Side-chain requirements for a nanobody against a cyanobacterial pentapeptide repeat protein

The site on this pentapeptide repeat-containing protein from Cyanobacteriota asks a binder to match two kinds of chemistry at once. A helix presents leucine, methionine and alanine side chains that can be buried, while the neighbouring loops present asparagines, arginines and backbone groups that need hydrogen-bond partners once water is displaced. All structures and outcomes described here are computed rather than measured, and may be mistaken.

Target sequence: MNTKELLSRYMAGQRDFSNLNLMAVNLRNMNLPGINLSGANLTKANLTRTNLTRANLKGAILSGANLTETSFTRANLTNANLSGTNLEMANLSQASLSGATLPDGIDPGQRSKLVQSH

Starting nanobody (VHH): EVQLVESGGGVVQPGGSLRLSCAASGFTFKDSTLYWYRQAAGIERELIAYILDDRHIYYVDSVKGRFTISRDNSENTMYLQMNSLRAEDTGLYYCARLNIDEGYFYLPLEERLHWGQGTLVTVSS

Folding the sequences together gives this model.
């Protein structure tokens, strides 16, 4: 499924995009609150300035995704794979990160910040 | 500048047919998803169909089987063939195009649409 199809379906009211292969999908500057991407493959996706407020990303594979200015406010990232991402560039206010694989270089203070919804 | 101009609206009897056109300019037409919306009096605009290409077409259930969306990329024009028209199809019909190149992620996607002026379809006996 490509970007154009995803956006058109979202505009038509679809919220369930779970378990899809969305490798390298470009969602830059897209407003997608409440989208269900649980278990989706988002490897190397462009999520720059993407609004994923309240998104379900449980178990999603985000390896190598670009998260510059991504909003994960209140998102569920439980068990997500965030390796190789620039996660510190994202807004994680009230996000759930339990069991997530974090990128290298996240220090204890940053980890405390990233796990705010406990 | 982006322009979308609808035409082909009019007054028809129930069971009749109309063909709407949407002439477009100011963007790369062949690469854009194009949408038809309609608005009955007192109701918010509703999506009724979209077309990515000839293999990726969507209709809401209320028009499926009666309406056919198509596009002609050489003429930068989208069409809506409306058959078996009903009184409930009465409304202002808009074509729209989503701006994926610019915009703020805070805005709902519907607020990033470029709209035409609309063409009125009236289905009455």
């Amino acid at each position: 499924m490509n970007t154009k199809e995803l956006l058109s379906r979202y505009m038509a009211g679809q919220r369930d995009f779970s378990n899809l292969n969305l490798m390298a999908v470009n969602l830059r500057n897209m407003n997608l609150p409440g989208i269900n991407l649980s278990g989706a493959n988002l490897t190397k996706a462009n999520l720059t300035r993407t609004n994923l407020t309240r998104a379900n990303l449980k178990g999603a594979i985000l390896s190598g995704a670009n998260l510059t200015e991504t909003s994960f406010t209140r998102a569920n990232l439980t068990n997500a794979n965030l390796s190789g991402t620039n996660l510190e560039m994202a807004n994680l206010s009230q996000a759930s990160l339990s069991g997530a694989t974090l990128p290298d270089g996240i220090d204890p203070g940053q980890r405390s910040k990233l796990v705010q919804s406990h | 500048e982006v322009q979308l101009v609808e035409s082909g609206g009019g007054v028809v009897q129930p069971g009749g047919s109309l063909r709407l056109s949407c002439a477009a300019s100011g963007f790369t037409f062949k690469d854009s998803t194009l949408y038809w919306y309609r608005q009955a009096a007192g109701i918010e605009r509703e999506l009724i169909a979209y077309i990515l290409d000839d293999r990726h077409i969507y209709y809401v259930d209320s028009v499926k089987g009666r309406f056919t969306i198509s596009r002609d990329n050489s003429e930068n024009t989208m069409y809506l063939q409306m058959n078996s028209l009903r009184a409930e199809d009465t409304g202002l019909y808009y074509c729209a195009r989503l701006n994926i190149d610019e915009g703020y992620f805070y805005l709902p996607l519907e607020e990033r649409l470029h709209w035409g002026q609309g063409t009125l379809v009236t289905v009455s006996s």

Residues are numbered sequentially along each chain, not by an antibody scheme. In the starting model, binder D31, Y35, L47, Y50, L52 and Y58 lie along the target helix between K4 and A12. From the binder's CDR3 loop, L98, L109 and L113 cover target L7, Y10 and M11, while I100, F105, Y106, L107 and R112 meet target loop residues N29, M30, N31 and R49. Each variant is made from the current lead, initially this design, and compared with it. All substitutions are in the binder.

(1) Y50S is predicted to bind far worse than the starting design. The CDR2 tyrosine rests against target S8 and A12, whereas the serine variant cannot be placed reliably on the target. These small helix residues probably leave room that a large side chain fills and a serine cannot. Y50 is retained.

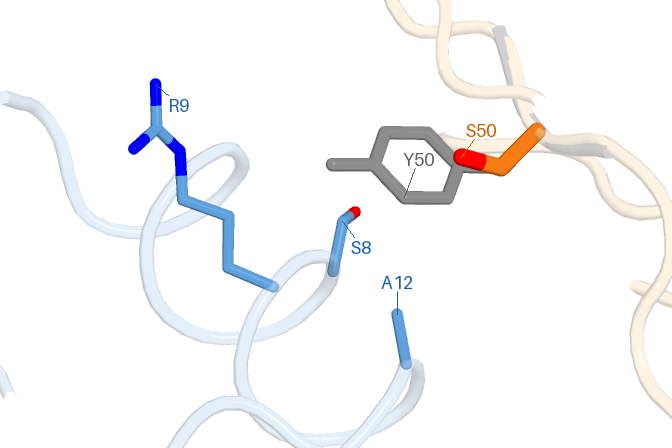
Y50S overlaid on the earlier design's pose near target S8, R9 and A12, with the old side chain gray, the new one orange and target residues blue. Dashes in these pictures mark polar contacts in a single prediction; the discussion ignores those that don't recur across predictions.

(2) L98F/P108S ranks better and becomes the current lead. In CDR3, L98 contacts target L7 and M11, while F98 contacts M11 and M30, spanning helix and loop. Position 108 only grazes target N31 as either proline or serine. An aromatic ring suits flexible, polarizable methionine side chains, but the serine may also alter the loop's shape, so neither substitution can take the credit alone.

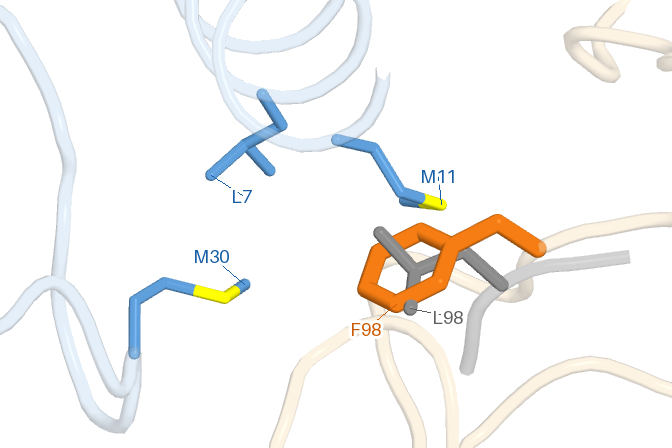
L98F with target L7, M11 and M30.

(3) With L107V/L113T, predicted binding is much weaker, and the pair is discarded. In the lead's CDR3, the L107 backbone hydrogen-bonds to target N31 and L113 lies against target M11; the variant has no dependable binding geometry. Both replacements are shorter and β-branched, which could distort the loop or uncover the methionine.

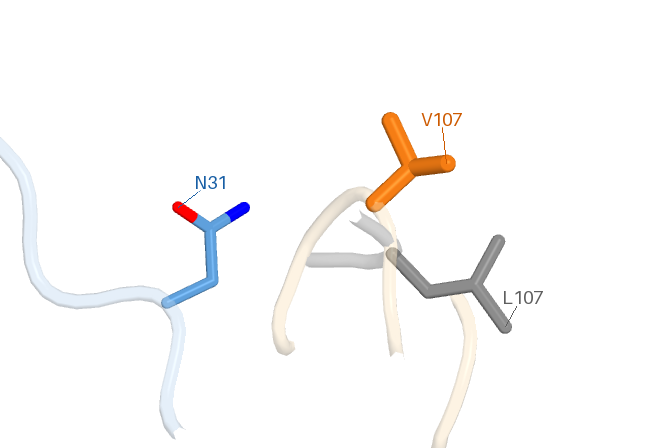
L107V with target N31.

(4) Y104N comes out ahead in the prediction and is carried forward. This CDR3 position makes only marginal contact with target N29 before and after, but the adjacent binder F105 gains a contact with target N51. The benefit may be indirect, with a small polar residue letting the loop settle more favorably.

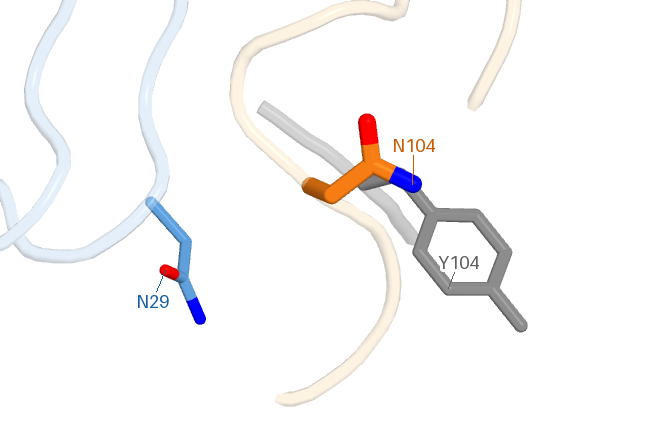
Y104N with target N29.

(5) Y35N/E110M ranks far worse and is not kept. Y35 in CDR1 hydrogen-bonds to target S8 and leans on M11, whereas N35 makes no lasting contact, probably because it is too short. In CDR3, E110 also lies against target M11, which M110 only brushes. Binder I100 additionally loses target T3 and L7, and binder F105 loses N51, suggesting that the pair loosens the interface more widely.

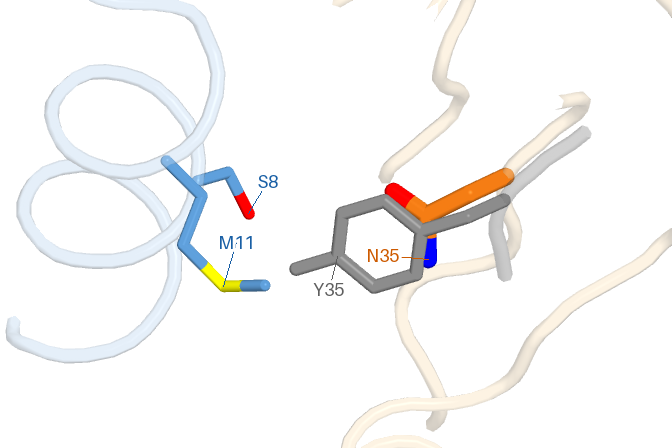
Y35N with target S8 and M11.

(6) L107H is predicted to bind worse, so the leucine stays. The hydrogen bond from this CDR3 residue to target N31 uses the binder backbone and survives the substitution, and binder Y35 even gains packing against target S8. The contacts do not explain the decline.

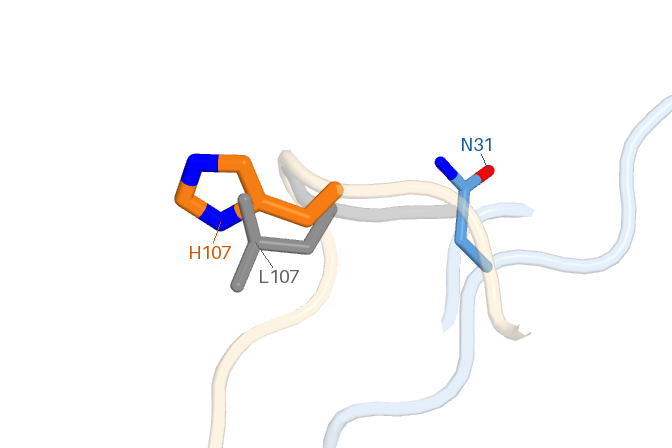
L107H with target N31.

(7) S32D leaves predicted binding essentially unchanged and is not adopted. S32 in CDR1 has no persistent target contact, and D32 only skims target K4, with no salt bridge evident despite their opposite charges. New hydrogen bonds join binder T33 to target S8 and binder H56 to target E5. They bring no clear gain, perhaps because they merely replace bonds to water.

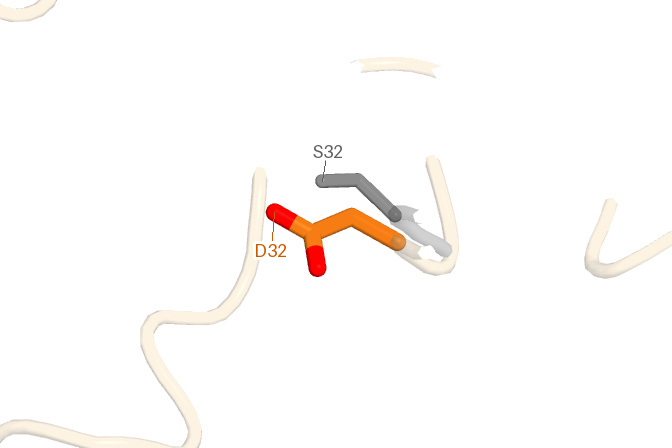
S32D, with no target residue near enough to be drawn.

(8) T33L/R112S falls far behind the current lead in the prediction and is dropped. T33 in CDR1 sits at the fringe of target K4 and S8, while R112 in CDR3 hydrogen-bonds to the target N29 backbone and lies along M30. The variant's placement is uncertain. Serine lacks arginine's reach, and leucine might crowd the helix; either could be responsible.

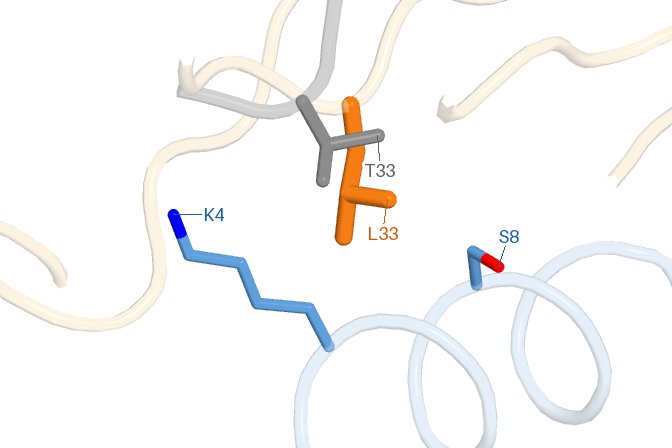
T33L with target K4 and S8.

(9) For G103T/R112A, predicted binding is far weaker, and the lead stands. G103 in CDR3 lightly touches target N29, and alanine removes the group with which R112 bonds to that residue's backbone. No reliable complex emerges. A second large loss on replacing R112 suggests that the arginine matters, although threonine could also restrict a backbone conformation open to glycine.

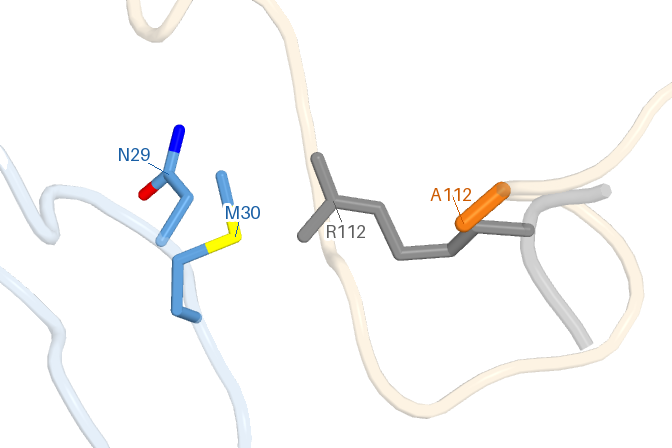
R112A overlaid on the earlier design's pose, with target N29 and M30.

(10) N104I ranks much worse, and N104 is retained. Isoleucine keeps the faint contact with target N29, but binder F105 loses target N51, while binder Y35 gains packing against target S8. Asparagine thus outranks both tyrosine and isoleucine with little difference in direct contact, consistent with a preference for a small polar residue at this point in CDR3.

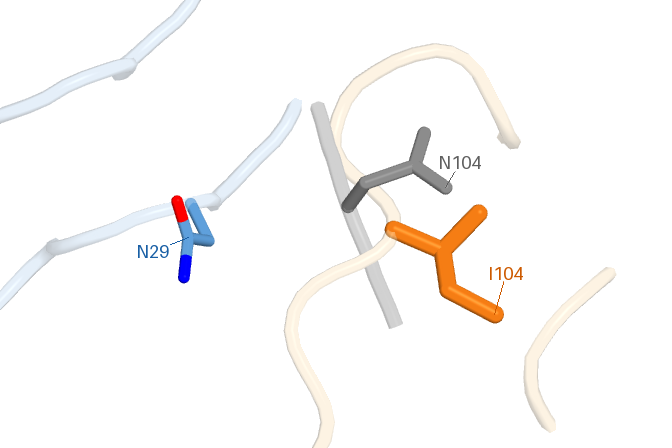
N104I with target N29.

(11) Y50L/E110L is predicted to bind far worse and is set aside. In the lead, Y50 covers target S8 and E110 adjoins target M11; the variant yields no trustworthy arrangement. Leucine may be a poor replacement for the flat ring, and removing the glutamate's charge may disturb CDR3, but the two effects cannot be separated.

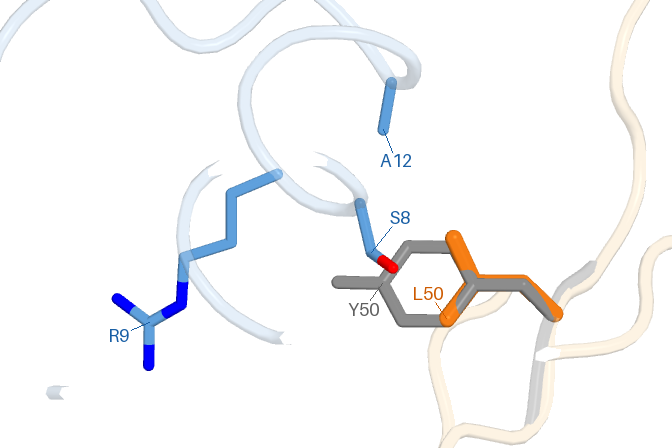
Y50L overlaid on the earlier design's pose, with target S8, R9 and A12.

(12) F105Y/L109P comes out far behind in the prediction, leaving the lead unchanged. Y105 preserves the contacts of F105 with target N29 and R49 and its backbone hydrogen bond to N31, but loses N51. L109 reaches target L7, Y10 and M11, whereas P109 reaches only M11. Reduced cover of this hydrophobic patch and proline's constraint on CDR3 are plausible causes, though the tyrosine may contribute.

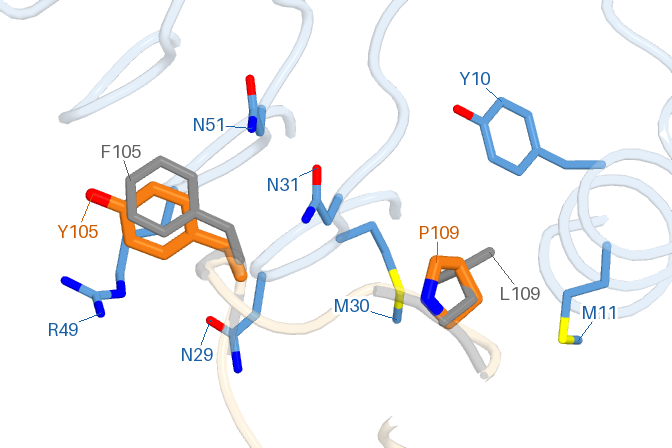
F105Y/L109P with target Y10, M11, N29, M30, N31, R49 and N51.

(13) Y50R/L52I ranks far worse and is not carried forward. In the lead's CDR2, Y50 meets target S8 and L52 lies across target K4 and E5. The variant cannot be positioned with confidence. Arginine would bring positive charge near target R9, and isoleucine changes the shape presented to the helix. Neither is isolated, but the result agrees with the earlier losses on replacing Y50.

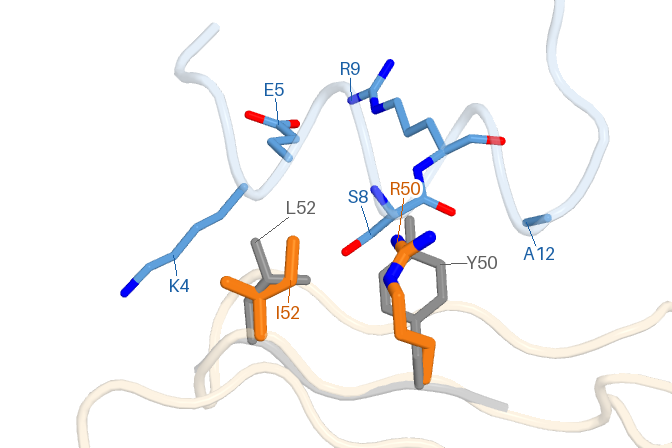
Y50R/L52I overlaid on the earlier design's pose, with target K4, E5, S8, R9 and A12.

(14) With F105N, predicted binding is stronger, and the variant becomes the current lead. N105 keeps the contacts with target N29 and R49 and the backbone hydrogen bond to N31, gives up N51, and adds a hydrogen bond to the target R49 backbone. Nearby in CDR3, the G103 backbone now bonds to target N29, and the Y106 backbone regains its starting bond to N31. A compact amide appears to suit these polar loops better than a phenyl ring, and the N51 contact seems dispensable.

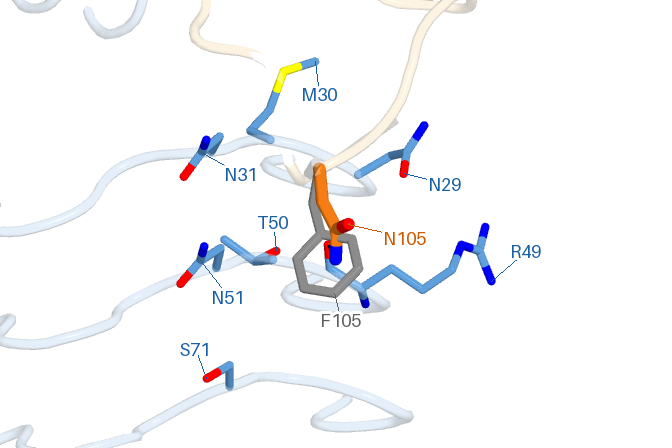
F105N with target N29, M30, N31, R49, T50, N51 and S71.

(15) T33D/N105S is predicted to bind much worse and is discarded. In the lead, T33 is peripheral to target K4 and S8, while N105 engages target N29, N31 and R49; the variant has no well-defined placement. Serine may be too short to bond to the R49 backbone, and aspartate may be costly to remove from water beside the helix.

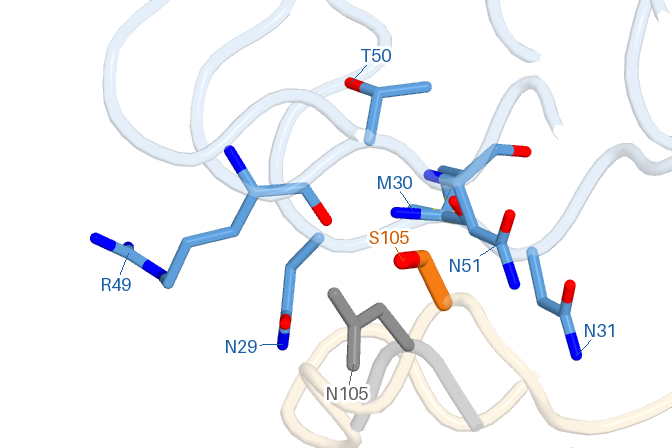
N105S overlaid on the earlier design's pose, with target N29, M30, N31, R49, T50 and N51.

(16) N105H/L109W ranks far worse, and neither substitution is kept. The pair replaces both the amide that bonds to the target R49 backbone and the leucine seated on target L7, Y10 and M11. The new contacts cannot be read, because the modelled complex is unreliable. Either larger ring could overfill the space available to CDR3.

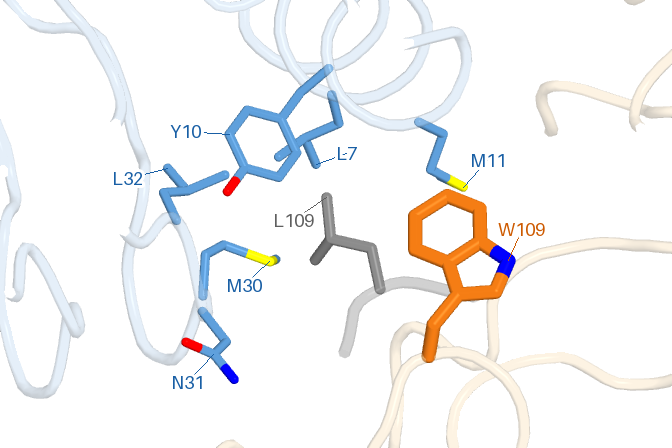
L109W overlaid on the earlier design's pose, with target L7, Y10, M11, M30, N31 and L32.

The best design overall is variant 14, which carries L98F/Y104N/F105N/P108S. It is predicted to bind far better than the starting nanobody, and its interface is modelled with confidence.

Final sequence: EVQLVESGGGVVQPGGSLRLSCAASGFTFKDSTLYWYRQAAGIERELIAYILDDRHIYYVDSVKGRFTISRDNSENTMYLQMNSLRAEDTGLYYCARFNIDEGNNYLSLEERLHWGQGTLVTVSS

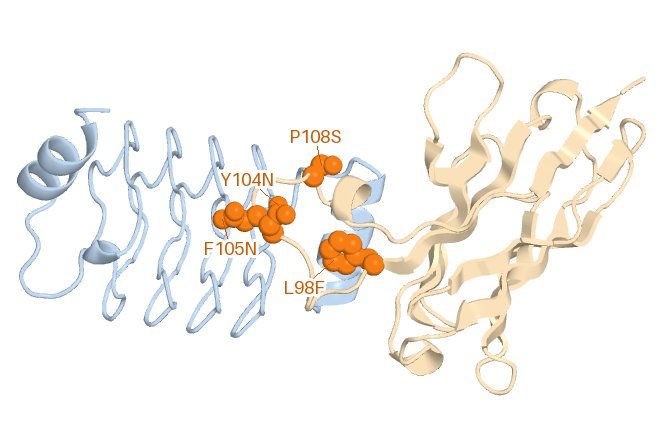
The final complex, with the target pale blue, the binder pale orange and side chains that differ from the start as orange spheres.

Against the target helix, the predictions favor aromatic and aliphatic cover. Binder Y35 and Y50 lie over target S8, with Y35 also supplying a hydrogen bond, and binder F98, I100, L109 and L113 enclose the patch formed by target L7, Y10, M11 and nearby M30. Binder D31 and L52 hold the K4 end of the helix, and L47 and Y58 the A12 end. The case for a large side chain is most direct at position 50, where serine alone causes a large predicted loss.

Against the target loops, the predictions favor hydrogen bonding: asparagine at binder position 105 for the R49 backbone, arginine at 112 for the N29 backbone, and a CDR3 main chain placed to meet N29 and N31. They also favor asparagine over tyrosine or isoleucine at 104, and leucine over histidine at 107, although these side chains make little direct contact. On the less certain evidence of paired substitutions, they disfavor shortening Y35, R112 or L113, making E110 hydrophobic, and placing proline or tryptophan at 109.